# Shaping an antibody against an archaeal glycine cleavage H protein

A glutamate on a helix near the target's C-terminus is the most distinctive residue of this site, with an arginine, a tryptophan and an asparagine from the antibody gathered around it. The target is a probable glycine cleavage system H protein from Candidatus Altarchaeota, and the binder is an antibody Fv.

Target sequence: MQMKIEEFEFPDNLLYSGEHLWIKIEGDKALIGFTDLGQALYKGIMHIDLPEVGKKLGAGEELAPYETIKSVSKINSPLTGKIIKVNEKLKENPEIINDDPYGNGWLIEMKIENPDEKGNLMDISEACPLFEKIIKEEKQRYAYLYE

Starting design: VH: QVQLVQSGAEVKKPGSSVKVSCKASGGTSSSYRISWVRQAPGQGLEWMGWINTRTGAANYAQKFQGRVIITADESSNTAYMELNSLKSEDTAVYYCAKGTFRDYDERSGVLIYTLDIWGQGTMVTVSS VL: DIVLTQTPLSLPVSLGDQASISCRSSQSLLESLGNSALHWYLQKPGQSPKLLIYKVSNRASGVPDRFSGSGSGTDFTLKISRVEAEDLGVYFCSQYQEYRMFTFGAGTKLELK

Predicted starting complex, target first:
């Protein structure tokens, strides 16, 4: 089902990256999106420039620049592969990422070209202590503003 | 090939702490999961916990939760295991071991590892 | 927690003998691609443990084909078809499952008669 850390949800059948991405593996394909924690830390995604279908990316290569209320940043590809689907709805409605990060807020699907790279990602049991630490530190840093 | 070189033997008094180091060489920027396993004299192997050296995420066996701290310094390719409040029962050889990814189970969402490369071991003796 | 019970704890052999070591788990183990996450390690005298077999029956790199593993569910076996002097030491079964936890059997000492 899901693991819950404070107010944040983390499905137990996904892989996670250190850049707040979730990765759903189905055979040789990976569906990728922002985690609930990730979209919340950024104070909401307002724009994202998704790659074209057919583009090949190496692990760690820029997948997409994005904009939030506070900044412009980028996500990097968690895996080496070829983009086979892109969520076109996000061009006009990026708030779907914030509202339904594990469902309709998905970003891209890719065909996996280096299967061993899955070992560089984290399952939820490995990731849980890291996410607990991040949430605790974020709440401490902005404690009087977070109220 | 990656090698794991551990710090030298230590003699400690009950109630003190020990910190053992484990340096990876010969394969930098690879494998990110280091486990710690101990072996008391004449006994079997006991897993203590592991760290993902890239993310800093650490997981501990329940028996050691609260007494062991596993850390890593990525810049030096070194992992550390600190065991606090030592008792005579903590007398053991302490090994670090590198985890190798074997498989991913899509249904459970679990990554499967084996402990392929082991350090030489560090004898820690706790005596009054 | 999963408990792994090895039998026998000591196995005296002559060189050239066939050896068989049993590992029984207290509950069914995690499976991936049809194989349990049950592994075997050998610790030779004065050495660190080394991986022999992973996921029941897969030999690690450099492990001779005289080593074979089998089993499913809760019952697993390591066999050595012809024991050589370099095979002497302590064999541990191990599992990796819930809570990302490795556990080990108590070990089986393979030694000369």

Every structure and binding effect described here is computed, not measured. Numbering is sequential along each chain, and binder residues are marked VH or VL.

The glutamate is target Glu126. It forms a salt bridge with VH Arg33, rests against VH Trp50 and hydrogen-bonds to VH Asn52. Nearby, CDR-H3 reaches across target Leu15 and Ile25, while VL Arg100 pairs with target Asp123. Each mutant makes one replacement in the running best, initially the starting design, and is compared with it.

## CDR-H3 and the light-chain edge

VH Y104R replaces a tyrosine that lies against target Leu15 and Ile25. The mutant comes out far behind in the prediction and is dropped. The model finds no reliable placement for it, plausibly because a flexible, charged side chain is a poor cover for these hydrophobic residues.

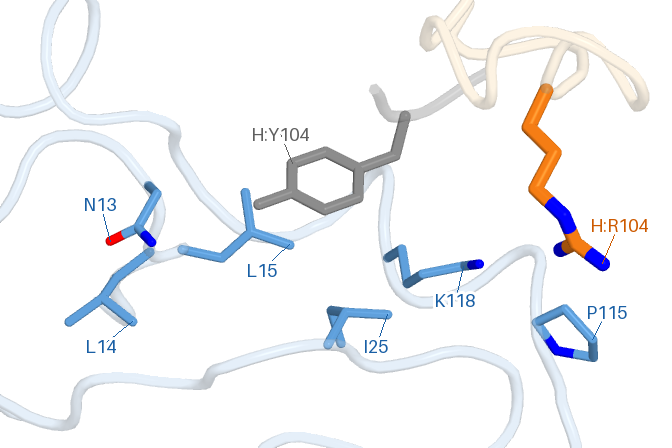
VH Y104R laid onto the earlier pose near target Leu15 and Ile25, with the old side chain gray, the new one orange and target residues blue. Only one of the repeated predictions is pictured each time, with dashes for its possible hydrogen bonds; the description keeps to bonds found in a majority of the models.

VL E98G removes a CDR-L3 glutamate that has no lasting contact with the target. The modelled interaction gets stronger, and this mutant becomes the running best. The glycine only grazes target Ser125, and VL Arg100 stops packing against that serine, so the contacts do not explain the gain. Removing a negative charge near an acidic stretch of the target may help, as may a more flexible loop.

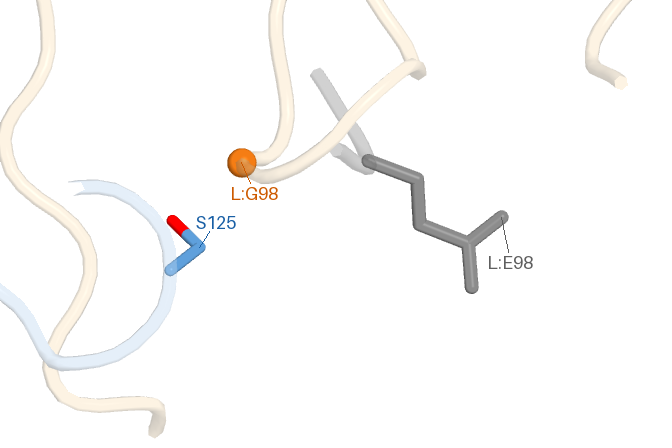
VL E98G beside target Ser125.

VH V110N swaps a valine that just brushes target Asp123 for a polar residue of similar size. The prediction hardly moves, so valine stays. Asparagine makes the same faint contact, and elsewhere VL Tyr99 settles against target Met3. The position seems too peripheral for this change in polarity to matter.

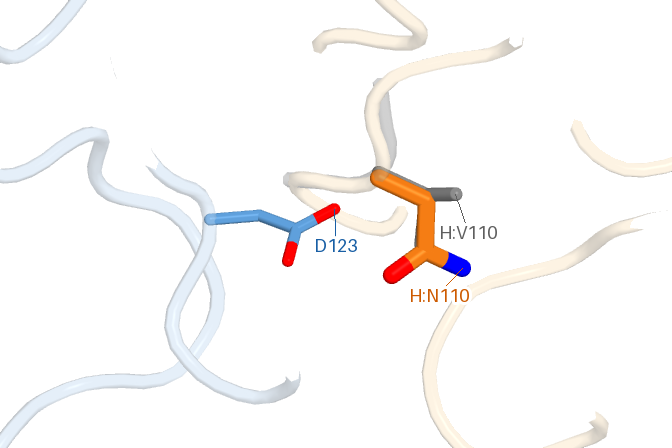
VH V110N next to target Asp123.

VH E106D shortens a glutamate that packs against target Ile25 and Glu26 and hydrogen-bonds to the backbone of Gly27. By the model, the mutant is much less likely to bind, and it is set aside. No dependable pose emerges. Aspartate keeps the charge but has one less methylene, which probably leaves its carboxylate short of the backbone.

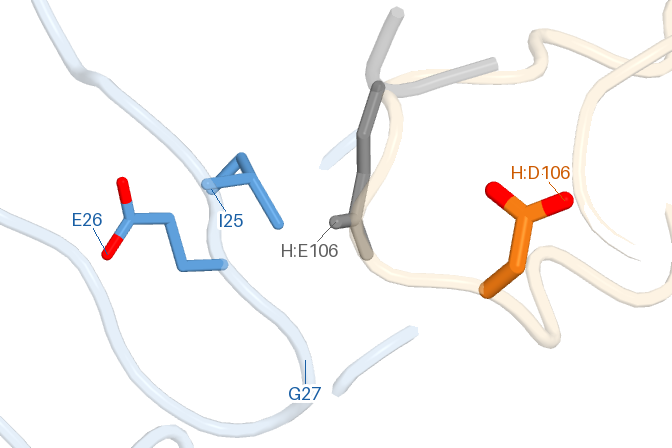
VH E106D laid onto the earlier pose beside target Ile25, Glu26 and Gly27.

VH F101V trims a phenylalanine resting on target Asp116, Lys118 and Gly119. The two designs come out level in the prediction, and phenylalanine is retained. Valine keeps only the Gly119 contact, but VH Tyr113 gains a hydrogen bond to target Glu126, and VL Tyr99 packs against target Met3. These gains may offset the loss, or the ring may contribute little.

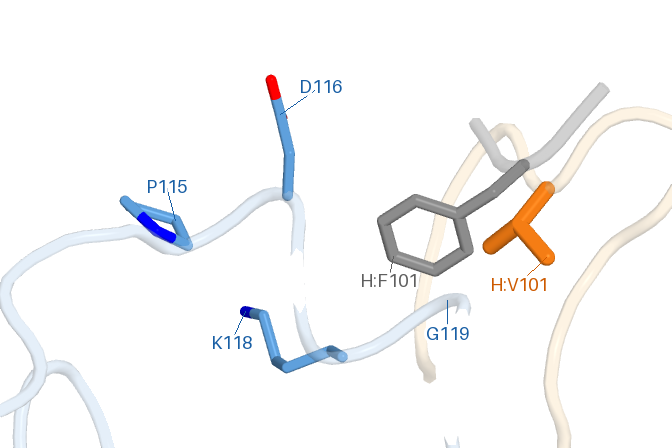
VH F101V with target Asp116, Lys118 and Gly119.

VH Y113N replaces a tyrosine in only light contact with target Gly119, Leu121 and Glu126. The result is a far poorer predicted binder and is discarded. It cannot be placed with confidence, which the loss of such faint contacts hardly explains. The ring may support the shape of CDR-H3.

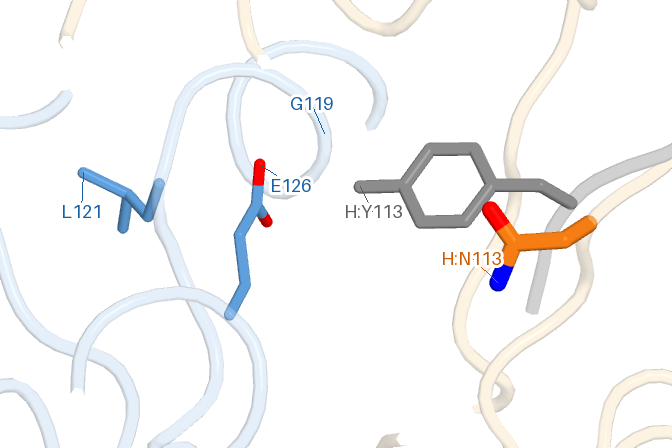
VH Y113N laid onto the earlier pose near target Gly119, Leu121 and Glu126.

VH G109Y puts a large ring where glycine skims target Asp12, Asn13, Leu14 and Asp123. This mutant is greatly inferior by the score, so glycine remains. The model offers no trustworthy complex. There may be no room for a ring so near the target, or the loop may need a backbone conformation that glycine adopts most easily.

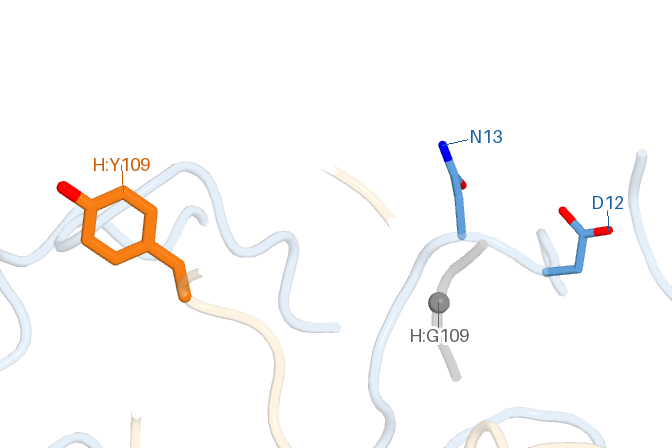
VH G109Y laid onto the earlier pose by target Asp12 and Asn13.

VH E106R reverses the charge of the glutamate that reaches target Ile25, Glu26 and Gly27. The modelled interaction gets weaker, and the running best is unchanged. Arginine gives up those contacts and merely brushes target Asn13. Since aspartate keeps the charge and fares worse still, the likely requirement is glutamate's particular combination of reach and hydrogen-bond acceptor.

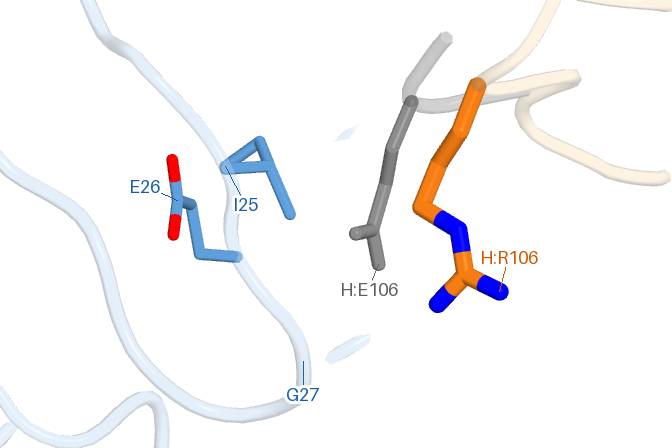
VH E106R with target Ile25, Glu26 and Gly27.

VH Y104L offers an aliphatic side chain in place of the tyrosine on target Leu15 and Ile25. It falls far behind in the prediction and is not kept. Leucine finds no stable contact and the pose shifts, costing VH Arg33 its packing on target Glu126 and VH Phe101 its packing on target Asp116. Taken with the arginine result, this suggests that the patch calls for tyrosine's long, flat shape, and that hydrophobicity alone is not enough.

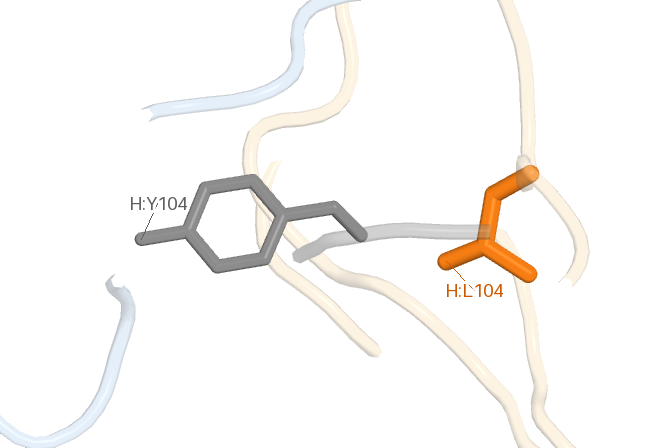
VH Y104L, with the old binder laid onto the new pose and no target residue close enough to draw.

## CDR-H2 and the rim of the site

VH T55F enlarges a CDR-H2 threonine that leans on target Met122. The mutant is a better predicted binder and takes over as the running best, with VL E98G still in place. The ring packs against both target Met122 and Gly18, while VH Asn52 adds packing on target Glu126. Methionine pairs well with aromatic rings and glycine lets them approach closely, so phenylalanine probably covers surface that threonine cannot reach.

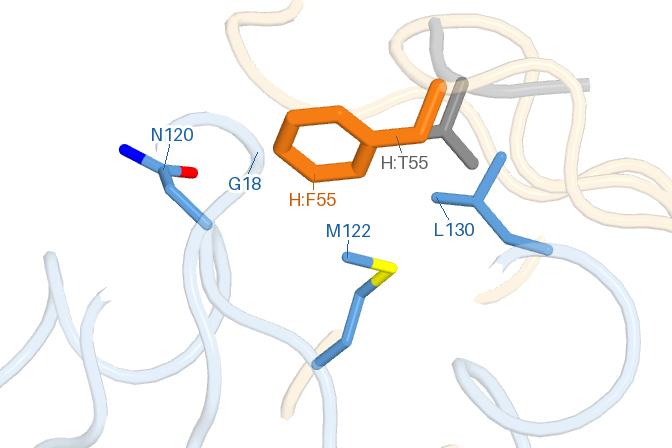
VH T55F with target Gly18, Asn120, Met122 and Leu130.

VL Y99R replaces a tyrosine that now lies against target Met3, Ile124 and Ser125. By the model, binding is about as likely as before, and tyrosine stays. The packing disappears, but the new residue's backbone hydrogen-bonds to target Ser125. One kind of contact may compensate for the other.

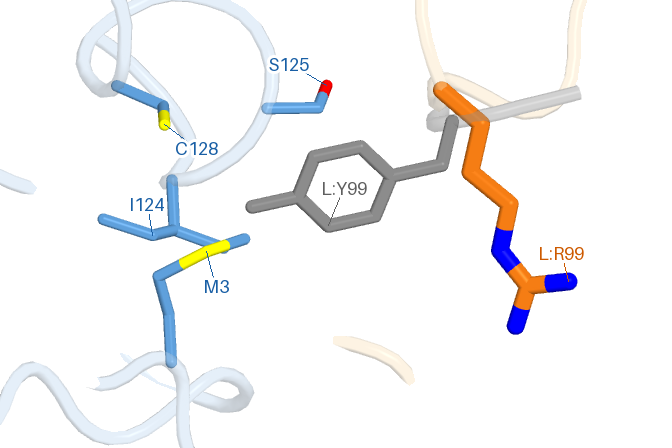
VL Y99R with target Met3, Ile124 and Ser125.

VH S31T adds a methyl group to a CDR-H1 serine that grazes target Asn120. The modelled interaction holds steady, and the replacement is not adopted. Threonine touches Asn120 just as lightly, so the methyl apparently finds nothing useful to pack against.

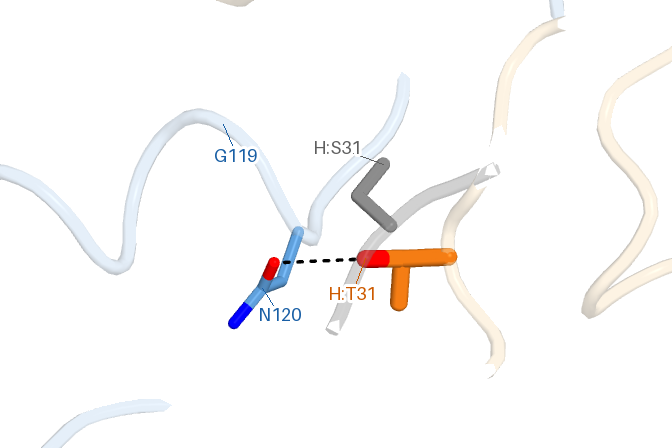
VH S31T near target Gly119 and Asn120.

## The middle of the site and its surroundings

VH L111F enlarges a leucine that packs on target Leu15, Met122 and Asp123 and hydrogen-bonds to Asp123 through its own backbone. The mutant is inferior by the score, so leucine is kept. Phenylalanine preserves those contacts and extends to target Lys118, Gly119 and Leu121, but VH Arg33 loses its packing on target Glu126. The ring may crowd a space that leucine already fills.

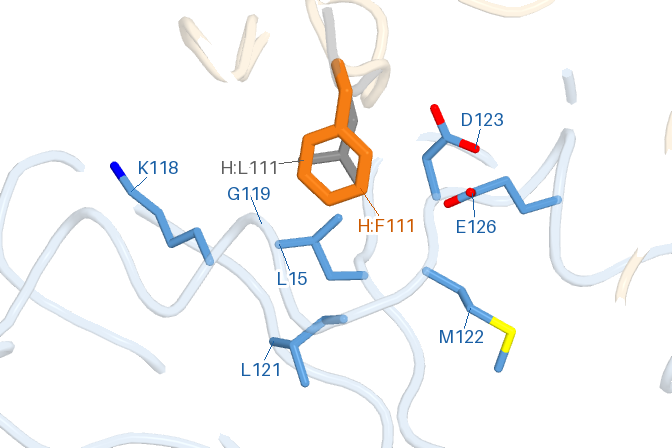
VH L111F among target Leu15, Lys118, Leu121, Met122 and Asp123.

VH S108T alters a serine in slight contact with target Asp12 and Asn13. It comes out neither ahead nor behind in the prediction, and serine remains. The same weak contacts persist, suggesting that there is room for a methyl group but no benefit from it.

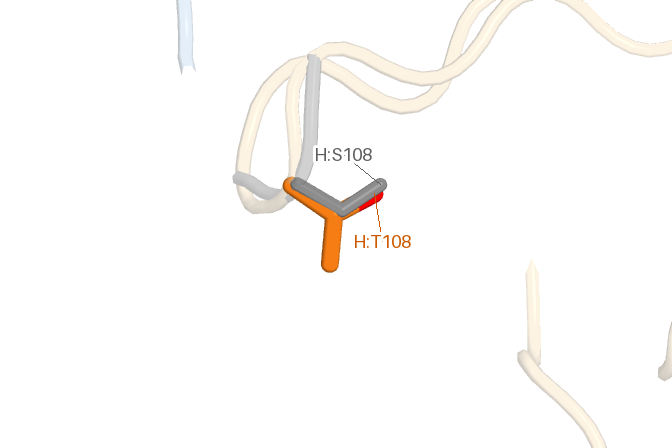
VH S108T, with no target residue close enough to draw.

VH R102V removes a CDR-H3 arginine that makes no consistent contact with the target. The mutant is a comparable predicted binder and is not carried forward. Valine does not engage the target either, and the arginine's charge appears dispensable.

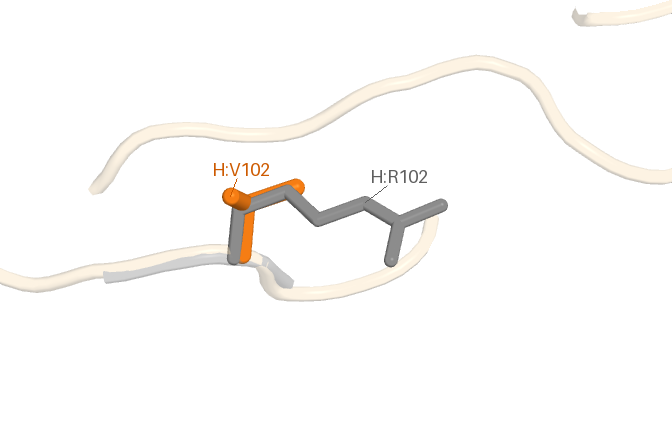
VH R102V, shown without target residues because none is close enough.

VH L111Y brings a ring with a hydroxyl to the leucine's place on target Leu15, Met122 and Asp123. By the model it is less likely to bind, and the running best stands. Yet tyrosine keeps the old contacts, reaches target Lys118, Gly119, Leu121 and Glu126, and hydrogen-bonds to the backbone of Lys118, Leu121 and Met122. VH Arg54 also gains a hydrogen bond to the backbone of target Asn120. Both aromatic replacements touch more and fare worse, so their bulk may impose a strain that the contacts do not reveal.

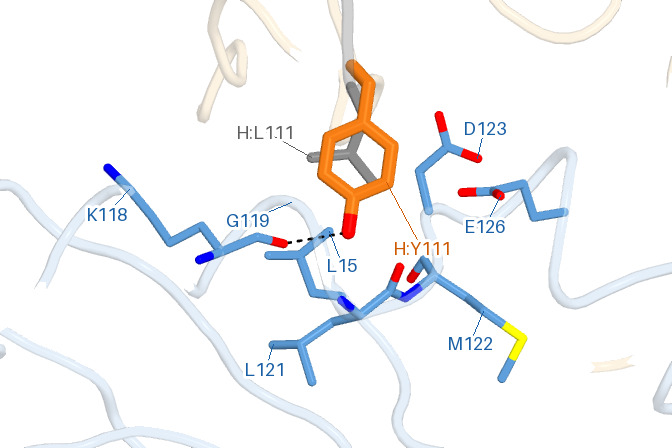
VH L111Y among target Leu15, Lys118, Leu121, Met122, Asp123 and Glu126.

VH Y32S shrinks a CDR-H1 tyrosine with no persistent target contact. The score is essentially unchanged, and tyrosine is left in place. Serine also stays clear of the target, so this ring seems to matter little to the interface.

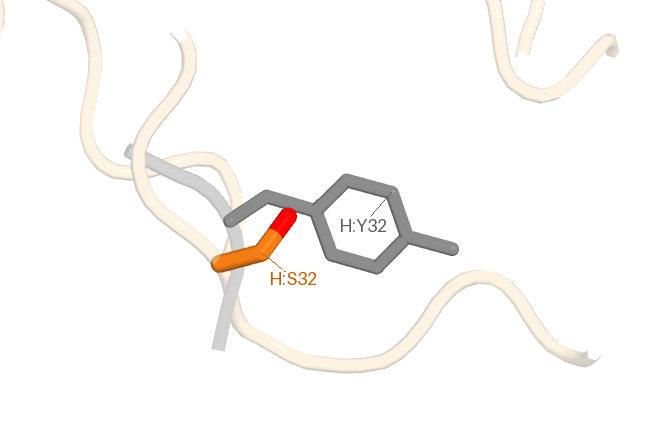
VH Y32S, with no target residue near enough to show.

## The complex as a whole

The best design overall carries VL E98G and VH T55F. It is a far better predicted binder than the starting design, and its interface is modelled with confidence.

Final design: VH: QVQLVQSGAEVKKPGSSVKVSCKASGGTSSSYRISWVRQAPGQGLEWMGWINTRFGAANYAQKFQGRVIITADESSNTAYMELNSLKSEDTAVYYCAKGTFRDYDERSGVLIYTLDIWGQGTMVTVSS VL: DIVLTQTPLSLPVSLGDQASISCRSSQSLLESLGNSALHWYLQKPGQSPKLLIYKVSNRASGVPDRFSGSGSGTDFTLKISRVEAEDLGVYFCSQYQGYRMFTFGAGTKLELK

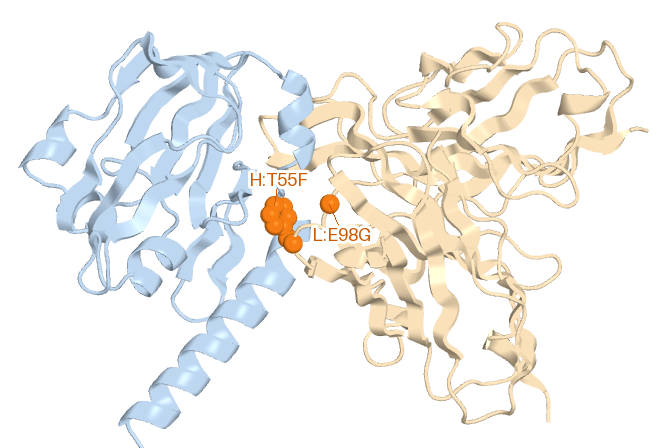
The whole final complex, with the target pale blue, the binder pale orange and the side chains that differ from the start as orange spheres.

## What this target wants

The modelled interface centres on target Glu126, held by VH Arg33, Trp50 and Asn52, with VH Asn59 bonding to its backbone. No mutant tests these residues. Among the positions tested, the predictions favor tyrosine at VH 104 over target Leu15 and Ile25, a full-length glutamate at VH 106 to reach the backbone of target Gly27, and leucine at VH 111 against target Leu15, Met122 and Asp123. They also favor phenylalanine at VH 55 over target Gly18 and Met122, and glycine over glutamate at VL 98.

The predictions argue against a ring at VH 109 or 111, a shorter or oppositely charged side chain at VH 106, and giving up the tyrosine at VH 104 or 113. VH 31, 32, 101, 102, 108 and 110 and VL 99 tolerate the replacements tried, with no clear gain. Contacts alone are an unreliable guide here: VH Gly109 and Tyr113 hardly touch the target yet appear important, while larger side chains at VH 111 touch more of it and weaken predicted binding.